A review of minibinder variants against a DUF4265 protein

The target was a DUF4265 domain-containing protein from Bacteroidota. Its binding site combined an exposed strand edge, a hydrophobic patch and an acidic loop.

Target sequence: MNLRKLFGLQSKDKKPYEHADVLHLWEDDYLMIELLPKENLEFVKNENKRIDEFGQEHFEVNGFTDITIIREKPFKTFDRQIPTSQVVQIFSETDLHRIEKVVMQGVGLLEGDKAPLGYGSNKFAVIIEDKSGVLENIWITGSTETDQERQNLKQGLQEIGKQFEFIGIDWFKSEYYDLNDEKKIEDYIKNSC

Starting binder, 63 residues: MKEKRIILIIAFKDEETQEKFLNDPELIEEAFRMLFGDKVLRFRARKRKNIQLLISVVLKEDN

Here is the predicted structure of the unmutated complex.
């Protein structure tokens, strides 16, 4: 195992492809900005508090505090049995483009049926993960650049909240957003997308 | 092969300690070996608030 690949952030080849027309995917974005069934709300509130407070009270002379993990969600998206096609239809009705190719760090260019299912631009995407026709995950990577992109993302997120009662999560900032609240969706996009 | 993704949080007392950890790949590799043995396929770390690292880890999972 190449140690430089293990640490991504320290590697010279962290940016091996500077393609303005191709979205780049990074492992540290995976499921960090994600949509979850609203039944997870109490879990998310408690988990955000736990990880934000982790290490603050117990410093050791050795230089590390401790390692913890974000615990598994008690309510899996897959268990909602949402047909993936319904999520695809929501985003296909926006002006966001279907993702046709990406550059994945450590893998290279992925195109056609090897590219992830998603909608966005060359700078951001909503990624839709399918398992045998059933929605497994929805997550967002990258950053929107224009008001039109943000408005189209908002349109899609509003439908997700309305049809499926999901919340938006940002694990980097320890924030969550009710997708049935237009102002919260706007904040989510502004702060995390 | 089935993959499992987990997210780790590591907290540090100060930014200097955090940077030393980031710049010493043997420390991270040893920690992962102790936690996960030989199951780690790949990972990537990113700084976050409160002098923490957030680390996405991909593990191989026995089916």
């Amino acid at each position: 195992m190449n140690l430089r690949k293990l640490f991504g952030l320290q590697s010279k080849d962290k940016k091996p492809y500077e393609h303005a027309d191709v979205l780049h995917l990074w492992e540290d974005d995976y499921l960090m900005i994600e949509l979850l069934p609203k039944e997870n709300l109490e879990f998310v509130k408690n988990e955000n508090k736990r990880i934000d407070e982790f290490g603050q009270e117990h410093f050791e002379v050795n230089g590390f505090t401790d390692i913890t993990i974000i615990r598994e969600k008690p309510f899996k998206t897959f268990d909602r049995q949402i047909p993936t096609s319904q999520v695809v239809q929501i985003f296909s009705e926006t002006d966001l483009h279907r993702i046709e190719k990406v550059v994945m760090q450590g893998v290279g260019l992925l195109e056609g049926d090897k590219a992830p299912l998603g909608y966005g631009s060359n700078k951001f995407a909503v990624i839709i993960e399918d398992k045998s026709g059933v929605l497994e995950n929805i997550w967002i990577t990258g950053s929107t650049e224009t008001d039109q992109e943000r408005q189209n993302l908002k349109q899609g997120l509003q439908e997700i909240g309305k049809q499926f009662e999901f919340i938006g999560i940002d694990w980097f900032k320890s924030e969550y957003y009710d997708l049935n609240d237009e102002k919260k969706i706007e904040d989510y996009i502004k702060n995390s997308c | 092969m089935k993959e499992k993704r987990i997210i780790l949080i590591i907290a540090f007392k100060d930014e200097e300690t955090q940077e030393k950890f980031l710049n010493d790949p043997e420390l991270i590799e040893e920690a992962f070996r102790m936690l996960f043995g030989d199951k780690v396929l790949r990972f990537r770390a990113r700084k976050r608030k409160n002098i923490q690292l957030l680390i996405s880890v991909v593990l191989k999972e026995d089916n």

On the target, the strand edge ran from T65 to I69, the patch included M32, I70, W171 and F172, and the loop carried E27, D28 and D29. Each variant was built on the current lead, initially the starting binder, and compared with it. All structures and binding outcomes were predicted by computer, and none was measured.

The first variant combined E26F and Q52V. Binder E26, in helix 2, had no steady target contact, while Q52, in strand 3, hydrogen-bonded to the backbone of target I51 and F54. The pair was predicted to be harmful, and no reliable pose emerged. Valine cannot make those side-chain bonds, which may have contributed.

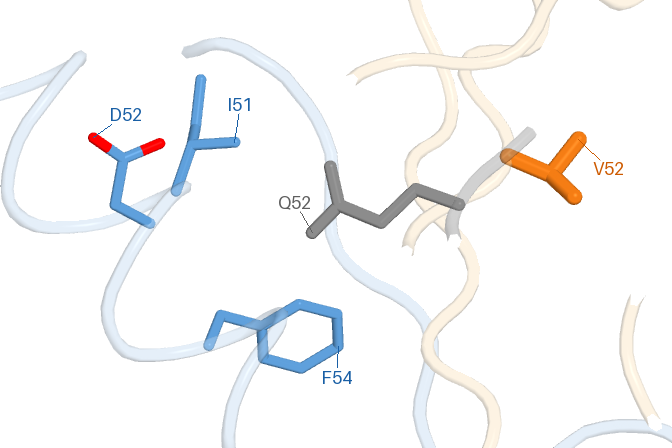
Q52V is shown with the old side chain in gray, the new one in orange, and target I51, D52 and F54 in blue. Dashes in these pictures mark polar contacts in a single prediction; the text goes by what most predictions agree on, which may be fewer bonds.

R48Q replaced a strand 2 arginine that formed a salt bridge with target D52, lay against F172, and hydrogen-bonded to S174 and the backbone of W171 and F172. This substitution was predicted to be harmful and left the binder's placement uncertain. Shorter, neutral glutamine probably could not maintain the whole network.

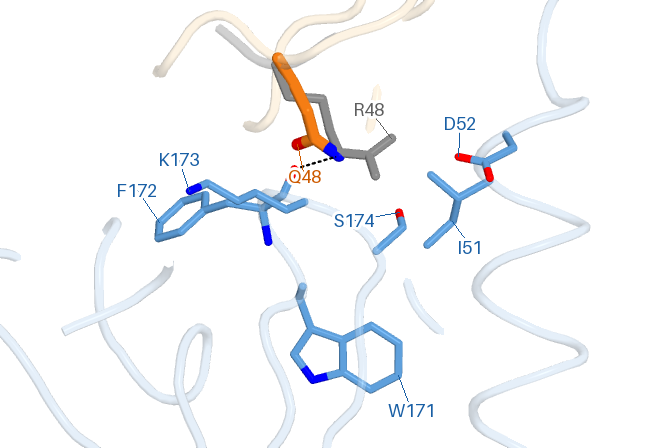
R48Q is shown with target D52, W171, F172 and S174.

K13R and F21G changed a loop lysine that touched target F59 and a helix 1 phenylalanine that touched target F64. Together they were predicted to be very harmful, with no dependable pose. Glycine may have destabilized the helix, though its effect was not isolated.

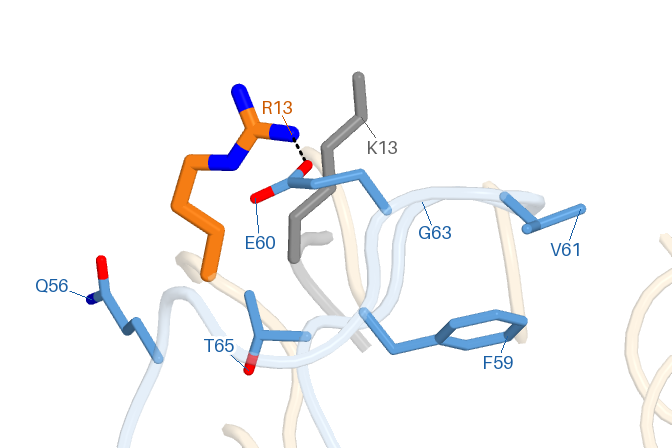
K13R appears near target F59, E60 and G63.

F43V removed a strand 2 ring that rested on target L6 and F7, and R48H replaced the arginine bridging to target D52. The prediction was a harmful change, without a trustworthy complex. Histidine lacks arginine's reach and is usually uncharged, but either substitution could have been responsible.

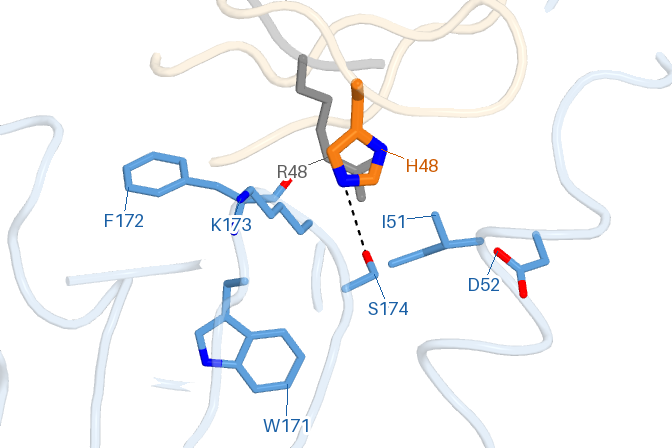
R48H is shown with target D52, F172 and S174.

A11I came with R44N. Binder A11 touched target F54 and made backbone hydrogen bonds with T65 and D66, while binder R44 touched target W26 and formed a salt bridge with D28. The variant was predicted to be harmful. Its pose was unresolved, so crowding of the paired strands by isoleucine remained only a possibility.

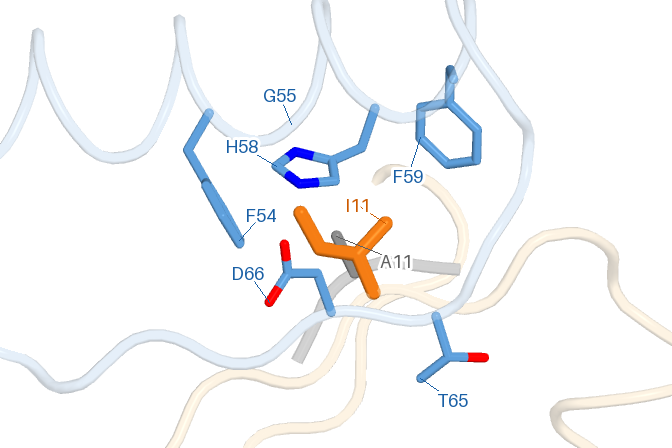
A11I appears beside target F54, T65 and D66.

N50R altered a loop residue that hydrogen-bonded to the backbone of target D52. It was predicted to be harmless but brought no gain and was not kept. Arginine preserved the bond and also lay against D52, while binder F21 lost its contact with target F64. Either side chain apparently sufficed.

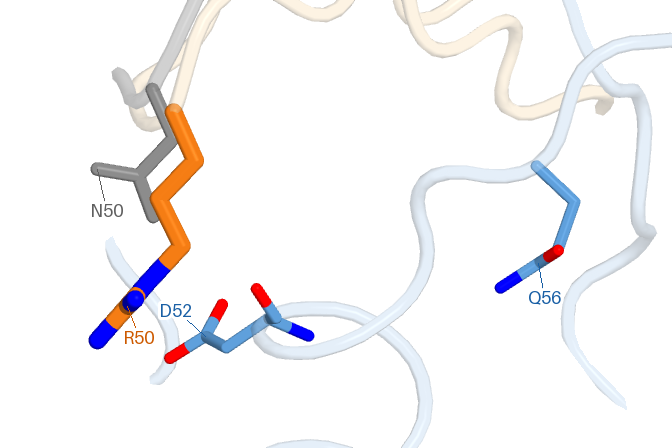
N50R is shown with target D52 and Q56.

F12I and F43V replaced two strand phenylalanines, the first touching target F64 and the second target L6 and F7. This combination was predicted to be harmful, and the binder could not be placed reliably. The smaller side chains may have left gaps in the interface or the fold.

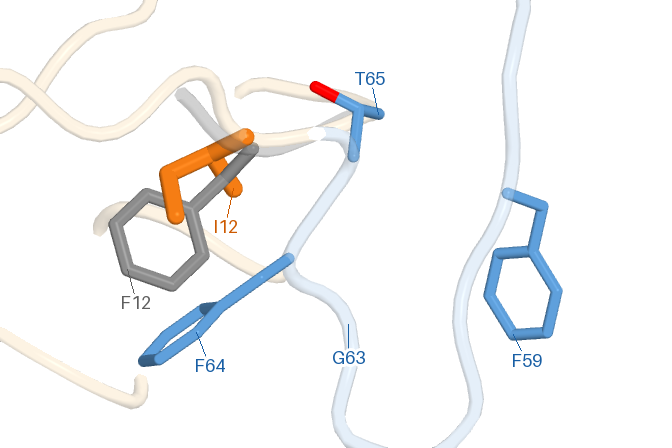
F12I appears near target F59, F64 and T65.

K13F and Q52V changed the lysine beside target F59 and the glutamine bonded to the backbone of target I51 and F54. Their predicted effect was very harmful, and no credible pose was available to explain it. Both variants containing Q52V had fared poorly, casting suspicion on valine without isolating it.

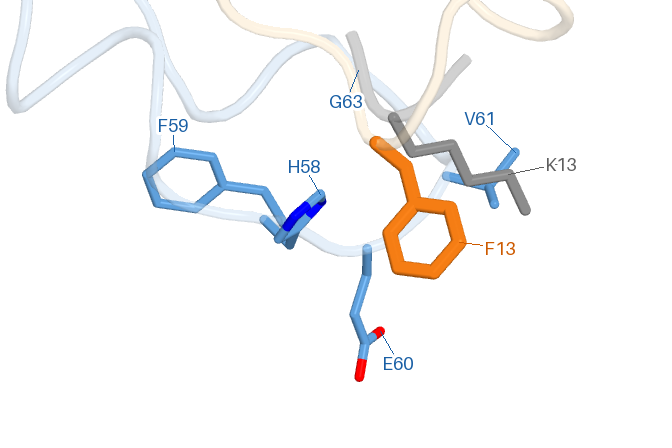
K13F is shown with target H58, F59 and E60.

F21Y added a hydroxyl to the ring touching target F64, and R44G removed the strand 2 side chain that met target W26 and D28. Predicted to be very helpful, this variant became the current lead. The pose shifted, with Y21 only grazing target L3 and G44 lightly touching the acidic loop and nearby residues. Binder I9 gained contact with target F54, and binder E29 and V40 with target F7. Removing the arginine may have let the binder settle differently, although tyrosine could have shared the credit.

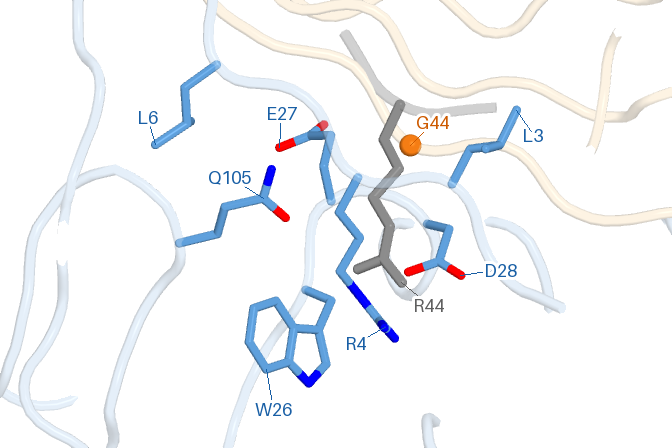
R44G appears with target L3, W26, E27 and D28.

G44S and R46K changed that glycine and a strand 2 arginine that formed salt bridges with target D28 and D29. The pair was predicted to be very harmful. Serine pressed against target E27 and D28 and bonded to the D28 backbone, lysine kept only the D29 salt bridge, and binder I9 lost target F54. Even a small side chain at position 44 may have obstructed the shifted pose.

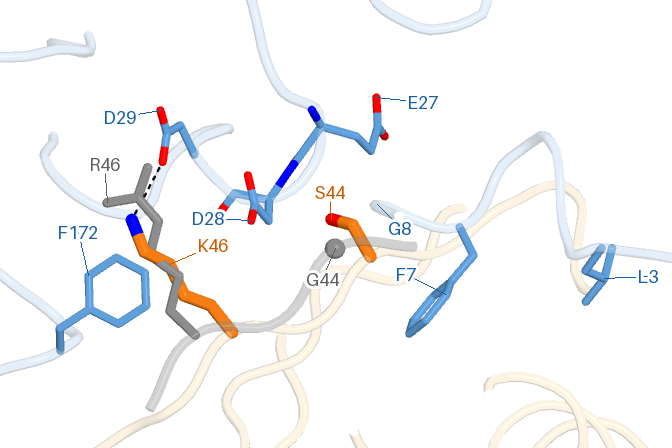
G44S and R46K are shown with target E27, D28, D29 and F172.

I7R replaced a strand 1 isoleucine that met target I70 through both side chain and backbone. The substitution was predicted to be helpful and was carried forward. Arginine retained those contacts, lay along target M32 and W171, hydrogen-bonded to the L31 backbone and formed a salt bridge with E34. Its long stem probably covered the hydrophobic patch while its charged tip reached polar partners.

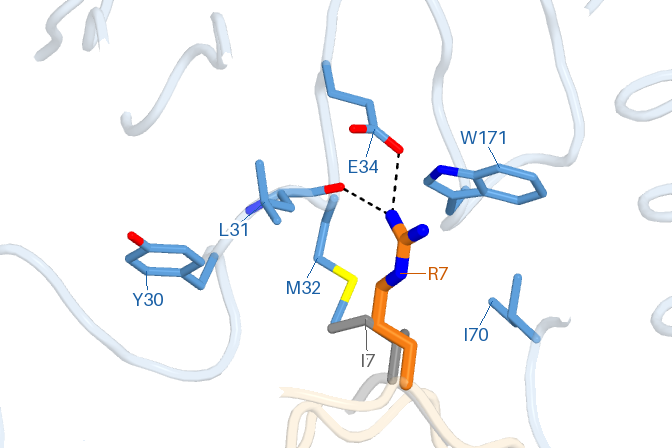
I7R appears among target L31, M32, E34, I70 and W171.

R48Q was then made in the current lead, where the arginine linked target I51 and D52 with W171, F172 and S174. Here it was predicted to be very harmful. Glutamine still touched F172 and bonded to W171 and S174, but lost the D52 salt bridge, the I51 contact and the F172 backbone bond. This suggested that both charge and reach mattered.

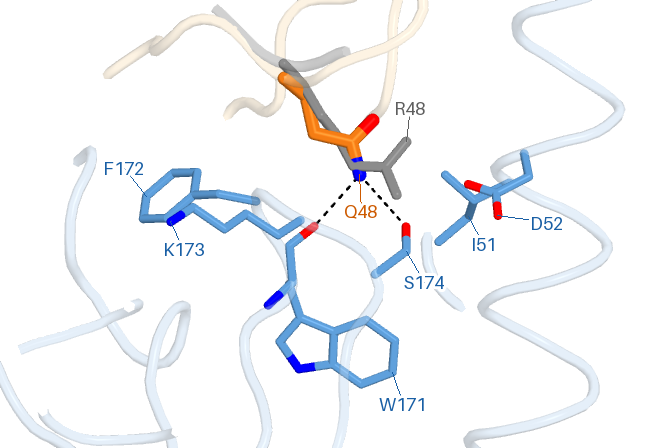
R48Q is shown with target I51, D52, W171, F172 and S174.

F32L and L35K both fell in helix 2, where F32 had no steady target contact and L35 only brushed target I67. The variant was predicted to be helpful and became the current lead. L32 lightly touched target I67, K35 lay across I67 and I69, and binder F36 gained contact with I69. The helix may have fitted the target strand better, through either substitution or both.

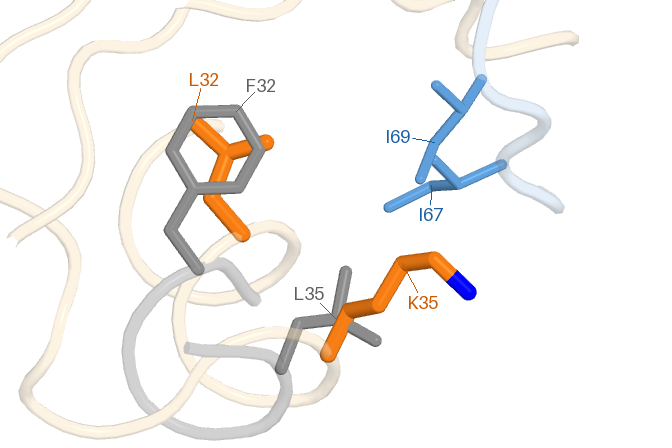
F32L and L35K appear beside target I67 and I69.

R46K, now alone, replaced the arginine paired with target D28 and D29. It was predicted to be harmless, with no advantage, and was not retained. Lysine still touched target D28 and F172 but formed a salt bridge only with D29. This pointed to G44S as the likelier cause of the earlier setback, although the background had since changed.

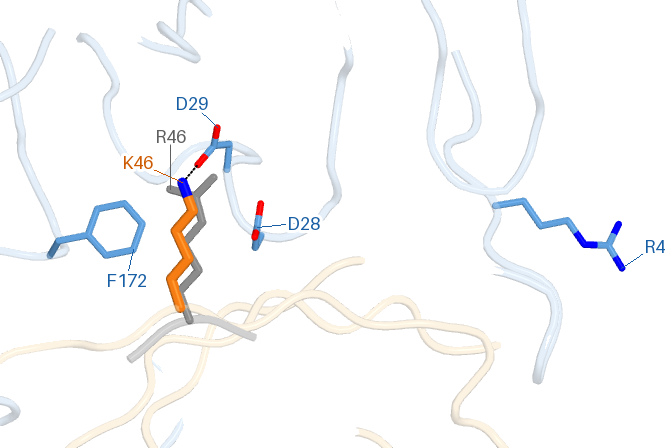
R46K is shown with target D28, D29 and F172.

K49F replaced a strand 2 lysine bonded to target D52 and the K173 backbone, and L54Y a strand 3 leucine seated against target M32, W171 and F172. The predicted effect was neutral, so the current lead stood. Binder F49 rested against D52 and K173 without the polar bonds, and Y54 exchanged F172 for target I70. Each may have been tolerated, or their effects may have cancelled.

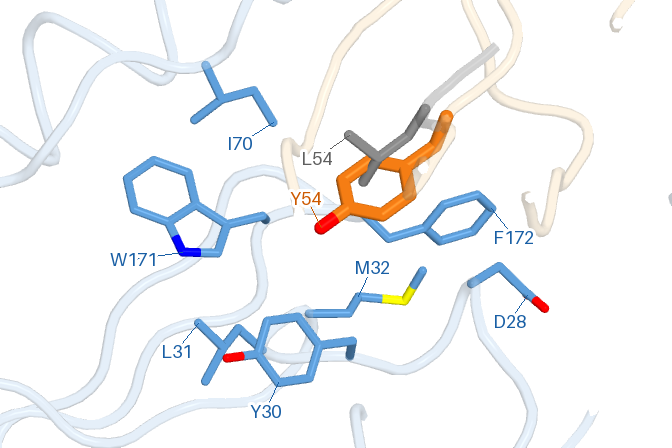
L54Y appears with target M32, I70, W171 and F172.

K47V and L54F changed a strand 2 lysine that skimmed target F172 and the same leucine on the hydrophobic patch. This pairing was predicted to be harmful. Valine still skimmed F172, binder F54 met the same partners as tyrosine had, and binder R42 lost its salt bridge with target E27. That bridge had also disappeared in the harmless R46K variant, so the contacts did not clearly explain the result.

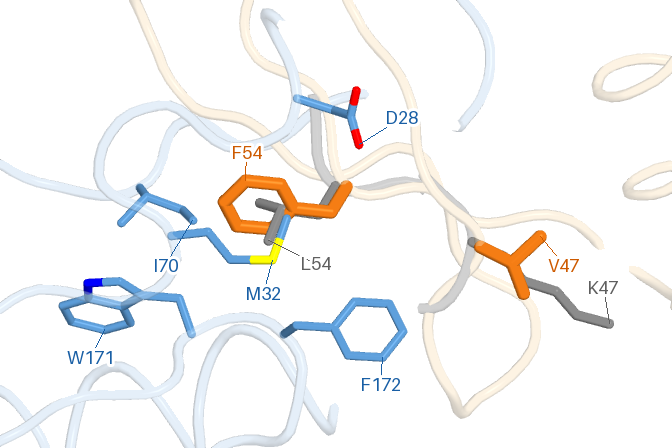
K47V and L54F are shown with target M32, I70, W171 and F172.

F36D replaced the helix 2 ring resting on target I69. The change was predicted to be harmful. Aspartate made no steady target contact, and binder R46 lost its salt bridge with target D28. A short, charged side chain was probably a poor partner for isoleucine.

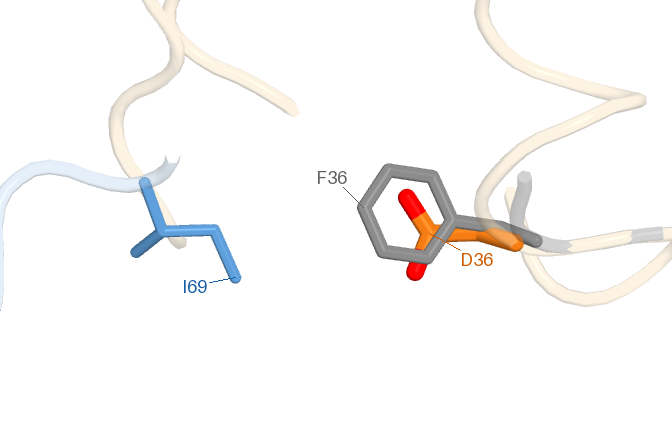
F36D appears near target I69.

I55A and S56N altered neighbours in strand 3, where I55 had marginal contact with target M32 and S56 touched and hydrogen-bonded to target E27. The pair was predicted to be helpful, and both were kept. A55 remained marginal, while N56 bonded to the backbone of target E27 and Y30 and touched E27 and M32. Asparagine's longer polar side chain offered a plausible explanation, but it was not tested alone.

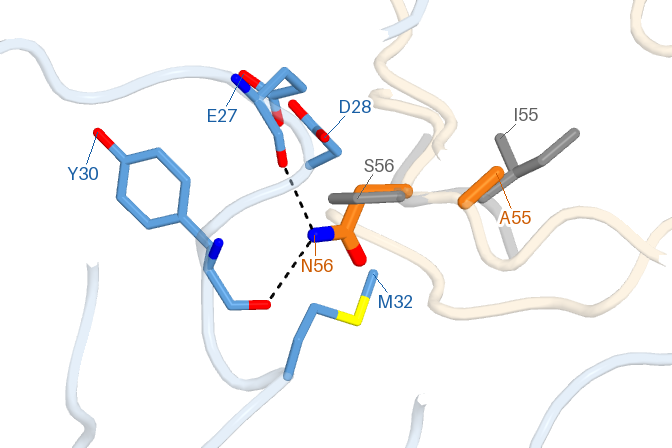
I55A and S56N are shown with target E27, Y30 and M32.

That variant was the best overall, carrying I7R, F21Y, F32L, L35K, R44G, I55A and S56N. Its predicted binding was far better than that of the start, and its interface was modelled with confidence.

Final binder: MKEKRIRLIIAFKDEETQEKYLNDPELIEEALRMKFGDKVLRFGARKRKNIQLLANVVLKEDN

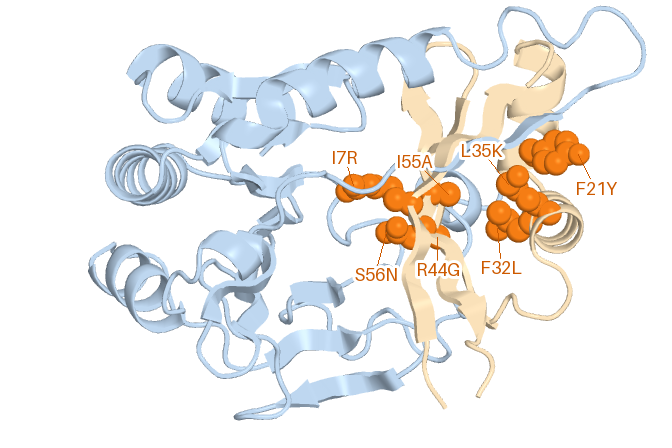
The final complex is shown with the target in pale blue, the binder in pale orange, and side chains that differ from the start as orange spheres.

The predictions favored a binder whose first strand paired, through positions 7, 9 and 11, with the backbone of target I70, T68 and D66. The clearest side-chain preferences were for arginine at binder positions 7 and 48, each crossing hydrophobic surface to reach an acid, target E34 and D52 respectively. Phenylalanine at binder position 36 suited target I69, while position 46 accepted either arginine or lysine beside the acidic loop.

Paired substitutions gave less certain support to binder Y21 with G44, L32 with K35, and A55 with N56, and to retaining a small A11, a hydrogen-bonding Q52 and a hydrophobic L54. The predictions argued against shorter, neutral residues at position 48 and aspartate at 36, and more tentatively against a side chain at 44, glycine at 21, or valine at 43 or 52.